The target is a DUF433 domain-containing protein from Solibacteraceae, and the binder is a nanobody; each chain is numbered sequentially as shown.

Target sequence: MSAEKRARLNEIVSADPQLMHGTPCFRGTRVPVHLLLDDLKSGATINEFLAGCPSVPRSFVEAYLELAQDLVAECVVS

Starting nanobody sequence: QVQLQESGGGLVQAGGSLRLSCAASGTDVSTVFTGWYRQAPGKEREFVATITDGGSTNYADSVKGRFTISRDNAKNTVYLQMNSLKPEDTAVYYCAVDESRGDDYRAEIAYWGQGTQVTVSS

A model of the two together, with the target as the first chain:
Amino acid sequence: MSAEKRARLNEIVSADPQLMHGTPCFRGTRVPVHLLLDDLKSGATINEFLAGCPSVPRSFVEAYLELAQDLVAECVVS
Amino acid sequence: QVQLQESGGGLVQAGGSLRLSCAASGTDVSTVFTGWYRQAPGKEREFVATITDGGSTNYADSVKGRFTISRDNAKNTVYLQMNSLKPEDTAVYYCAVDESRGDDYRAEIAYWGQGTQVTVSS
Repeated sequence: MSAEKRARLNEIVSADPQLMHGTPCFRGTRVPVHLLLDDLKSGATINEFLAGCPSVPRSFVEAYLELAQDLVAECVVS
Repeated sequence: QVQLQESGGGLVQAGGSLRLSCAASGTDVSTVFTGWYRQAPGKEREFVATITDGGSTNYADSVKGRFTISRDNAKNTVYLQMNSLKPEDTAVYYCAVDESRGDDYRAEIAYWGQGTQVTVSS
């Protein structure tokens, strides 16, 4: 993973052993990042997720999804 | 039932300092996740600083080294010490608590204060 993508990831996601037992959360919140995907897999919209998790900025959700796409593509193409 | 009251905002010259306070009632700040957030005109609300129930802190990169979150459990109050203020720190500052117990990821337990204005003049 490039240093640029790691820096971007660190701007939007944190993992702290004292917060949710180290579960990755959207930075500045205790909302686990997997909840976004769980909601989407269950048919919820991004808007519905954000309504349930008001501490999470929309820009973080969009950046997380874009970064996940980019990292998957890197692994496949390389 | 949970109430948060921010105070300590105001007008300050660049390079100055302010201390924000978030007095809580209906919850115990030593047992909850607490954060300071800010919103400038025309911008999305952004995280500034957080403190876990265990005392672990986290800061936005733009405020690292200048701002310090702390709490006084006896006064049930969370503070944000803001040093070396810049005009880009101008915003309404909010405190918020997440009172979720255990690992309940689906709880919508987030209480927000009314906000306090911080204005940094050049």

The structures and the outcomes below are all computed: each effect is a structure prediction model's judgement of the interface, and no experiment has confirmed any of them.

How does the D104E + A107L variant bind the target compared with the reference, which for now is the starting design? It is predicted to bind far more weakly. Both residues sit in CDR3, the nanobody's third binding loop, and in the reference neither has a lasting contact with the target. D104E lengthens an acidic side chain, while A107L enlarges an apolar one. The variant's predicted placement is too uncertain for its new contacts to be read, and the old ones do not explain so large a drop. The starting design remains the reference.

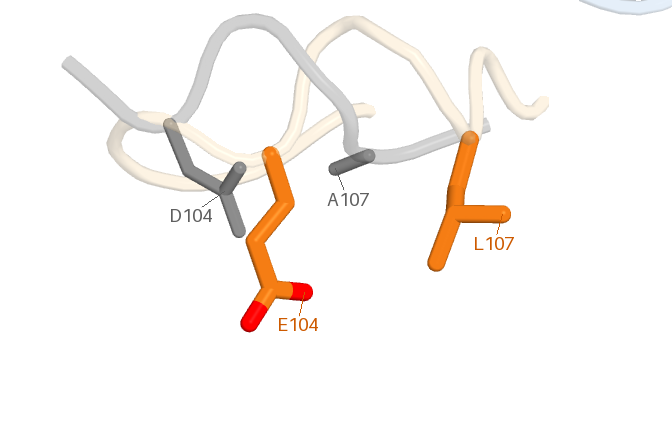
Close-up of D104E + A107L, with old side chains in gray, new ones in orange and target residues in blue, though none is close enough to be drawn. These views use one predicted model apiece and draw its polar contacts as dashes; the text follows the consensus of the predictions, so the two can differ.

Would the binder bind better or worse after T52Y + G102E + R106H? Far worse, the model predicts. In the reference, T52 in CDR2 hydrogen-bonds to the target's Q18 and rests against its L19. In CDR3, the backbone of G102 hydrogen-bonds to the target's R30, and R106 only grazes L35 and D39. The variant's pose is unreliable, so the fate of these contacts is unknown. One plausible factor is bulk, since tyrosine is much larger than the threonine it replaces beside Q18 and L19, but the three substitutions cannot be separated. The reference stays.

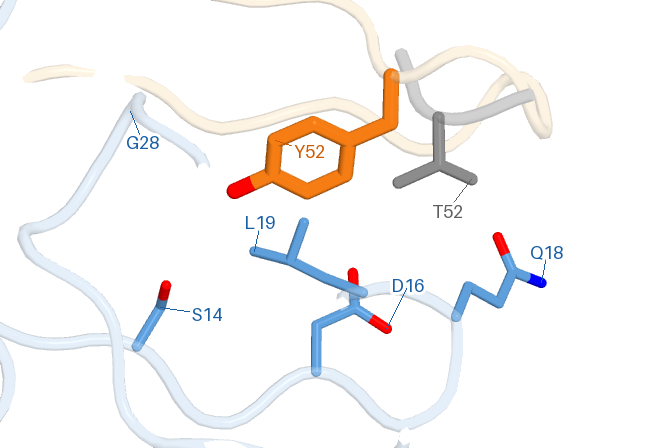
Close-up of T52Y, with the target's S14, D16, Q18, L19 and G28 drawn.

What is the effect of D104E + E108D on binding to the target? Neutral: predicted binding is about the same. Both positions are in CDR3. E108 brushes the target's G52 in the reference, and D108 loses even that light touch; residue 104 has no lasting contact before or after. Each substitution keeps a negative charge and changes only the side chain's length, which probably explains why so little happens. With no gain, neither is carried forward.

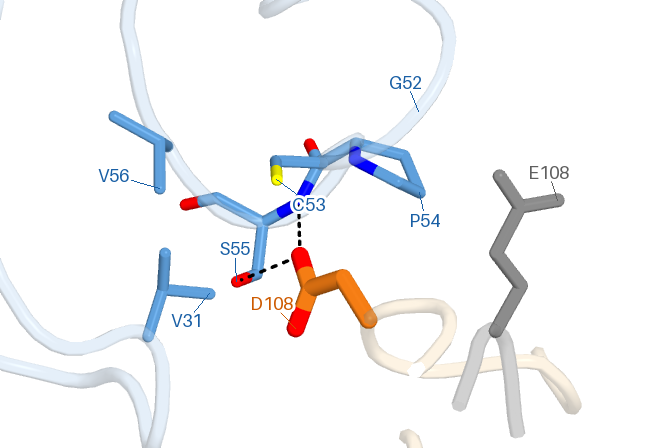
Close-up of E108D, the old binder laid onto the new pose, with the target's V31, G52, C53, P54, S55 and V56 drawn.

How would T50Q + D53E + D103N change the binder's engagement with the target? It is expected to weaken engagement greatly. In CDR2, T50 lies against the target's G28 and D53 skims Q18; in CDR3, D103 hydrogen-bonds to H21. The model finds no dependable pose for the variant, so the replacements' contacts cannot be described. Glutamine is larger than threonine and may crowd the spot beside G28, though the other two substitutions could matter as much. The reference is unchanged.

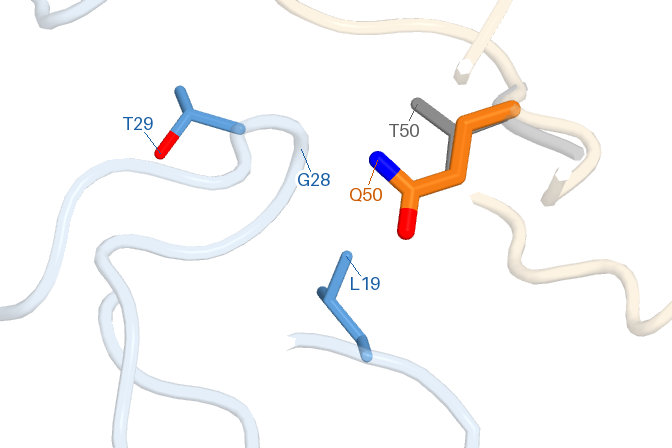
Close-up of T50Q, the variant laid onto the earlier design's pose, with the target's L19, G28 and T29 drawn.

Assuming the N58D + A107L variant were built, would it beat the reference at binding the target? Most likely, yes: it is predicted to bind better. N58, in CDR2, touches the target's S14, R27 and G28 only lightly, whereas D58 forms a salt bridge with R27. That pairing of opposite charges is the likeliest source of the gain. L107, in CDR3, still has no lasting contact, but its share cannot be ruled out because the two arrive together. Both substitutions are carried forward, and this variant becomes the reference.

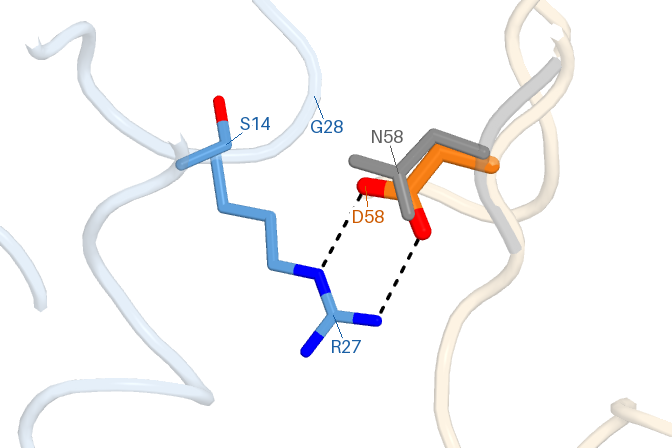
Close-up of N58D, with the target's S14, R27 and G28 drawn.

Might the S100N + D104E + A110E variant be expected to bind the target more poorly? Yes, poorer binding is predicted. All three positions are in CDR3. In the reference, the backbone of S100 hydrogen-bonds to the target's R30, while D104 and A110 have no lasting contacts. Because the S100 bond comes from the backbone, changing its side chain need not remove it, and the variant's pose is too uncertain to show whether it survives. The contacts therefore leave the result unexplained. The reference holds.

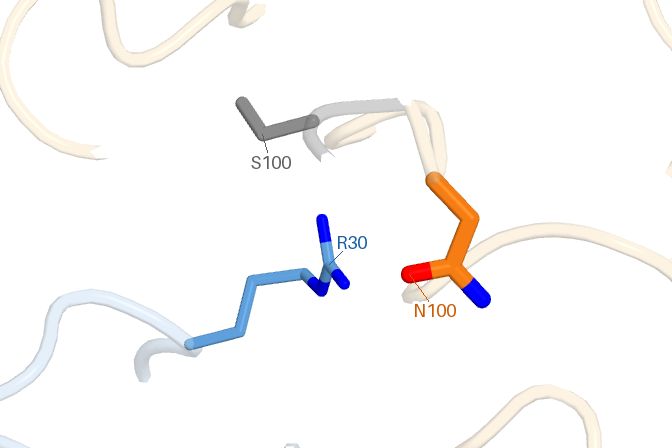
Close-up of S100N, the variant laid onto the earlier design's pose, with the target's R30 drawn.

How does the T52A + D53P variant bind the target compared with the reference? Far more weakly, according to the prediction. Both residues are in CDR2. T52 hydrogen-bonds to the target's Q18 and sits against L19, while D53 makes only slight contact with Q18. No trustworthy pose emerges for the variant. Alanine has no polar group in its side chain, so it cannot replace threonine's bond to Q18, and that loss probably contributes. The effect of proline at 53 is not isolated. Neither substitution is kept.

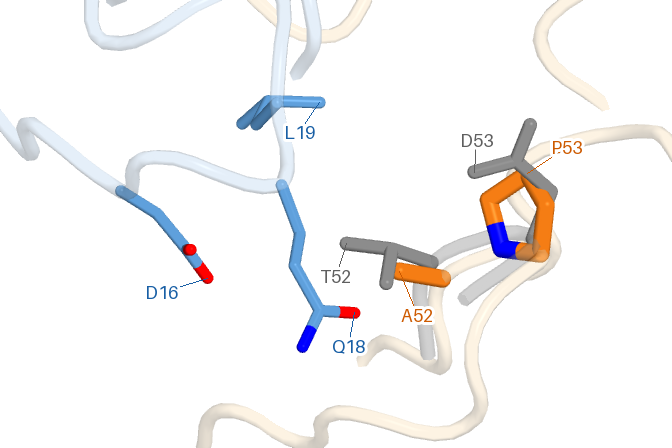
Close-up of T52A + D53P, the variant laid onto the earlier design's pose, with the target's D16, Q18 and L19 drawn.

Would the binder bind better or worse after G54N + S56G + Y105E? Much worse, by the model's estimate. In CDR2, S56 hydrogen-bonds to the target's D16 through its side chain and to Q18 through its backbone, and it also lies against Q18; G54 merely brushes Q18. In CDR3, Y105 rests on L35. The new pose is unclear. Glycine has no side chain with which to hold D16, which may be part of the problem, but three changes at once leave the blame shared. The reference stands.

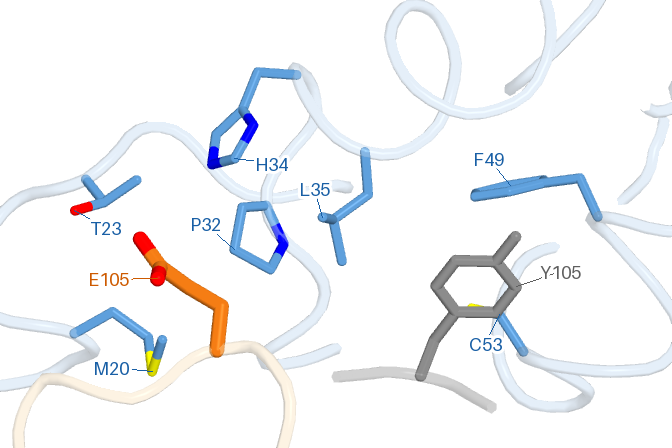
Close-up of Y105E, the variant laid onto the earlier design's pose, with the target's M20, T23, P32, H34, L35, F49 and C53 drawn.

What is the effect of S100N + D104E on binding to the target? Unfavourable: predicted binding suffers badly. This CDR3 pair has already been tried alongside A110E against the same reference, and that variant lost less ground. The comparison hints that E110 softens the loss, although neither pose is reliable. As before, the S100 backbone bonds to the target's R30 and D104 has no lasting contact, so the contacts do not account for the fall. The reference is kept.

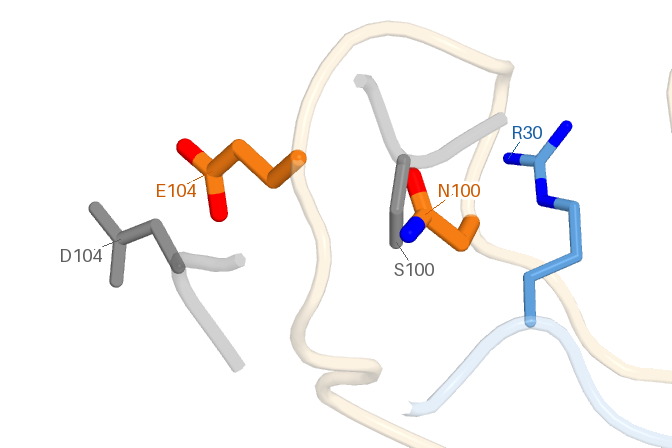
Close-up of S100N + D104E, with the target's R30 drawn.

How would F33D + G55Q change the binder's engagement with the target? The model expects it to weaken engagement severely. F33, in CDR1, spreads over the target's L19, G28, T29 and R30, while G55, in CDR2, only skims Q18. Where the variant would sit is uncertain. Aspartate is smaller, charged and not aromatic, so it probably cannot replace the broad contact phenylalanine makes. The share due to G55Q is unknown. Neither substitution goes forward.

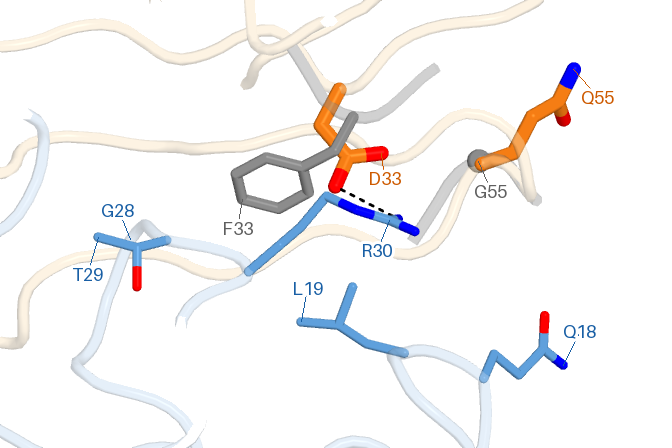
Close-up of F33D + G55Q, with the target's Q18, L19, G28, T29 and R30 drawn.

Assuming the D58N + D103Y + E108D variant were built, would it beat the reference at binding the target? Probably not; it is predicted to fall far short. D58N, in CDR2, restores the starting residue and gives up the negative charge that forms the salt bridge with the target's R27, a likely contributor to the loss. In CDR3, D103 has no lasting contact in this reference and E108 just brushes G52. E108D did no harm when paired with D104E, so it is the weaker suspect, but D103Y cannot be cleared. The reference remains.

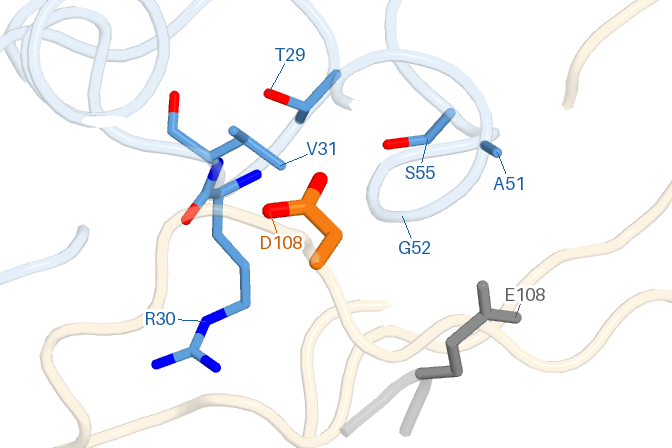
Close-up of E108D, the variant laid onto the earlier design's pose, with the target's T29, R30, V31, A51, G52 and S55 drawn.

Might the D104E + E108G + A110E variant be expected to bind the target more poorly? No; it is predicted to bind far better. All three changes are in CDR3. A110 has no lasting contact, whereas E110 lies against the target's C53, P54 and S55, and its side chain hydrogen-bonds to both the side chain and the backbone of S55. E104 now grazes M20, G108 gives up a faint touch on G52, and the binder's W112 gains contact with P54. There are costs: T52 loses its hydrogen bond to Q18, and D98 its salt bridge with R30. The new polar contacts of E110 probably outweigh them, though the trio is not separated. All three are carried forward in the new reference.

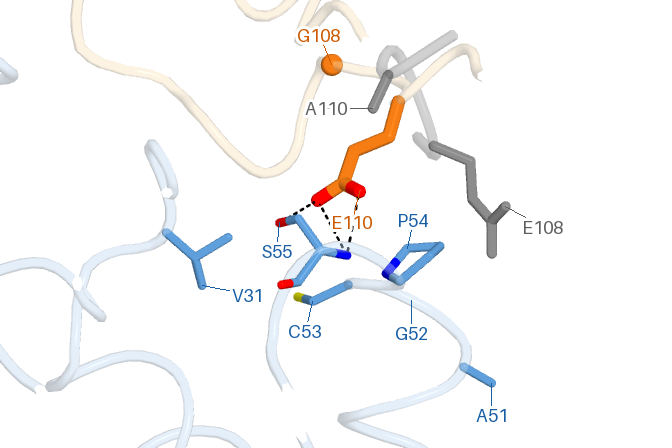
Close-up of E108G + A110E, with the target's V31, A51, G52, C53, P54 and S55 drawn.

How does the D98T + D103E + R106H variant bind the target compared with the reference? It is predicted to bind far more weakly. These are all CDR3 positions. D98 lies against the target's R30, D103 hydrogen-bonds to H21 and rests on it, and R106 has a marginal contact with L35 and D39. The variant has no dependable pose, and D103E even preserves the negative charge, so the contacts do not single out a cause. The reference is retained.

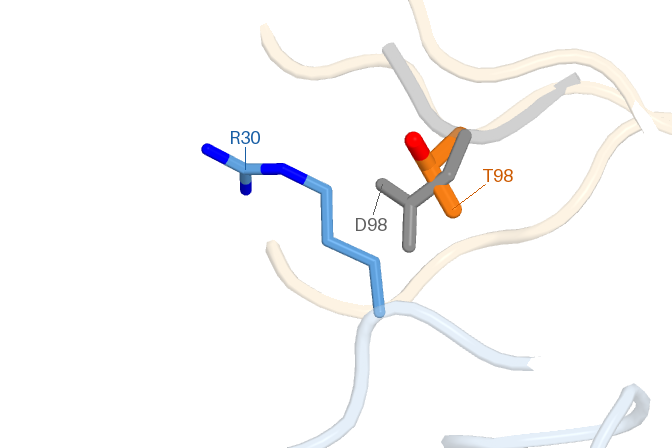
Close-up of D98T, the variant laid onto the earlier design's pose, with the target's R30 drawn.

Would the binder bind better or worse after S100D + G102Y + E104Q? Far worse, on the model's reckoning. In this stretch of CDR3, S100 lightly touches the target's R30, the backbone of G102 hydrogen-bonds to R30, and E104 grazes M20. The variant's placement cannot be trusted. Tyrosine is far bulkier than glycine and may not fit so close to R30; G102E also appeared in a variant that did far worse. Still, no single substitution is isolated here. The reference carries on.

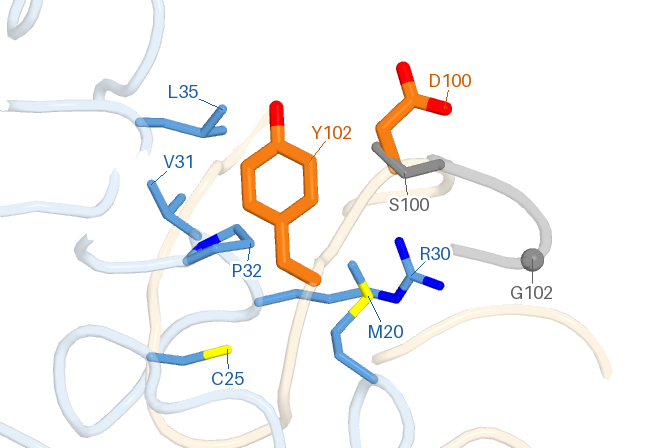
Close-up of S100D + G102Y, the variant laid onto the earlier design's pose, with the target's M20, C25, R30, V31, P32 and L35 drawn.

What is the effect of S56R + D103T + E110G on binding to the target? Unfavourable: binding is predicted to drop sharply. In CDR2, S56 hydrogen-bonds to the target's D16 and lies on Q18. In CDR3, D103 bonds to H21, and E110 holds S55 while resting on C53 and P54. The variant's pose is unresolved, but glycine has no side chain to hold S55, so that loss is a probable contributor. S56R and D103T may add to it. The reference survives.

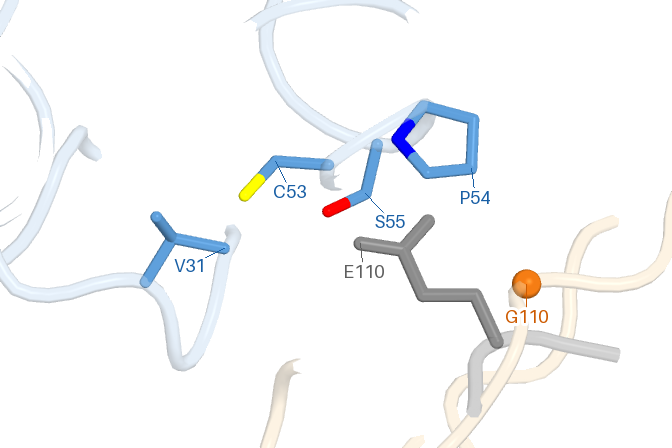
Close-up of E110G, with the target's V31, C53, P54 and S55 drawn.

How would D103N + E110M change the binder's engagement with the target? It is predicted to weaken engagement drastically. Both positions are in CDR3, where D103 bonds to the target's H21 and E110 bonds to S55 beside C53 and P54. The model gives no firm pose. Methionine has an apolar side chain and is unlikely to replace glutamate's hydrogen bonds to S55, which plausibly explains part of the loss. D103N also featured in an earlier variant that did far worse, so it stays under suspicion. The reference is unchanged.

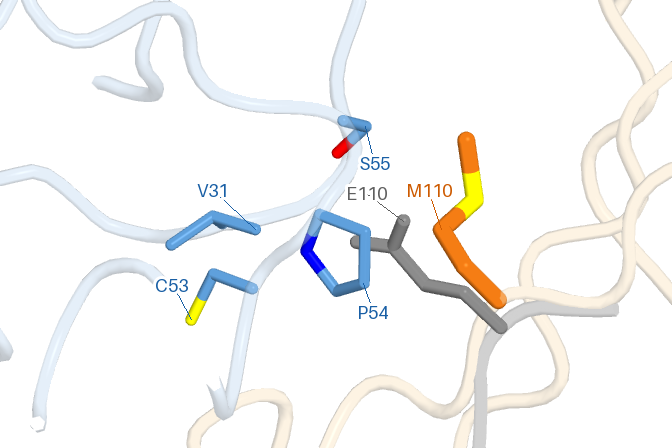
Close-up of E110M, the variant laid onto the earlier design's pose, with the target's V31, C53, P54 and S55 drawn.

Assuming the D98V + S100N + I109E variant were built, would it beat the reference at binding the target? Most likely, yes; better binding is predicted. All three positions are in CDR3. V98 still rests against the target's R30, and N100 turns a light touch into a hydrogen bond and closer packing with R30. E109 has no lasting contact. Elsewhere, T52 regains its hydrogen bond to Q18 and the G55 backbone adds another, although the binder's D61 now lies near the like-charged E11. Asparagine's polar side chain probably helps at R30, but S100N also appeared in two losing variants, so its value seems to depend on its surroundings. All three substitutions are kept.

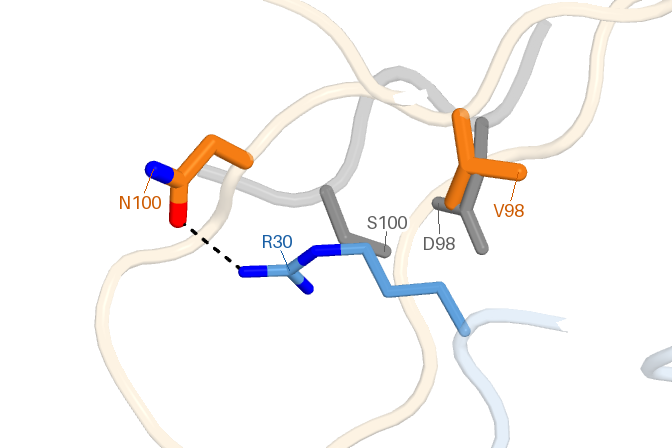
Close-up of D98V + S100N, with the target's R30 drawn.

Which design is the overall best? It is this latest variant, predicted to bind far better than the starting design, with the sequence: QVQLQESGGGLVQAGGSLRLSCAASGTDVSTVFTGWYRQAPGKEREFVATITDGGSTDYADSVKGRFTISRDNAKNTVYLQMNSLKPEDTAVYYCAVVENRGDEYRLGEEYWGQGTQVTVSS

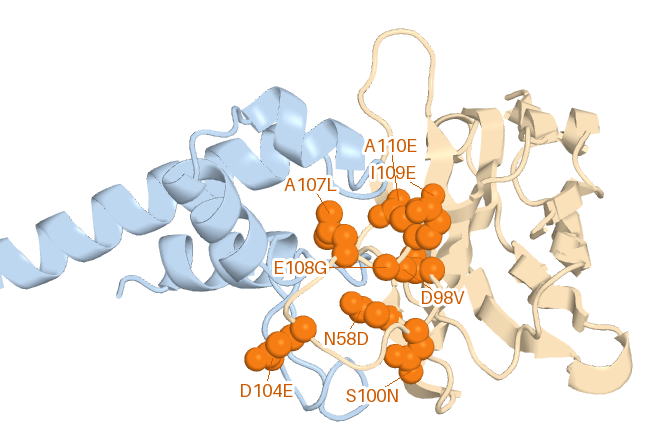
The whole complex, with the target in pale blue, the binder in pale orange, and the side chains that differ from the start shown as orange spheres.

What, then, does this target want from a binder? The predictions favor a broad aromatic side chain at F33, over L19, G28, T29 and R30. They favor small residues in CDR2: T50 beside G28, and T52 and S56 with polar groups for Q18 and D16. An acidic residue suits position 58, where it pairs with R27, and another suits position 110, where it holds S55; glycine and methionine at 110 both fall in variants that fare far worse. Near R30, V98 and N100 work together in the best design, and G102 is best left small. L107 ends up against V31, L35, G52 and C53, which suits an apolar side chain, though its benefit is never isolated. The framework contributes too, with E44 bonding to S59 and W112 resting on P54 and S55.

What should be avoided? The predictions disfavor bulk at 52 and 102, loss of the polar group at 52 or 56, and loss of the acid at 58 or 110. D103 is also best left alone: every replacement tried there belongs to a variant that does far worse, although it makes no listed contact in the best design. Most of these substitutions were tested in company, so each lesson is a lead rather than a rule.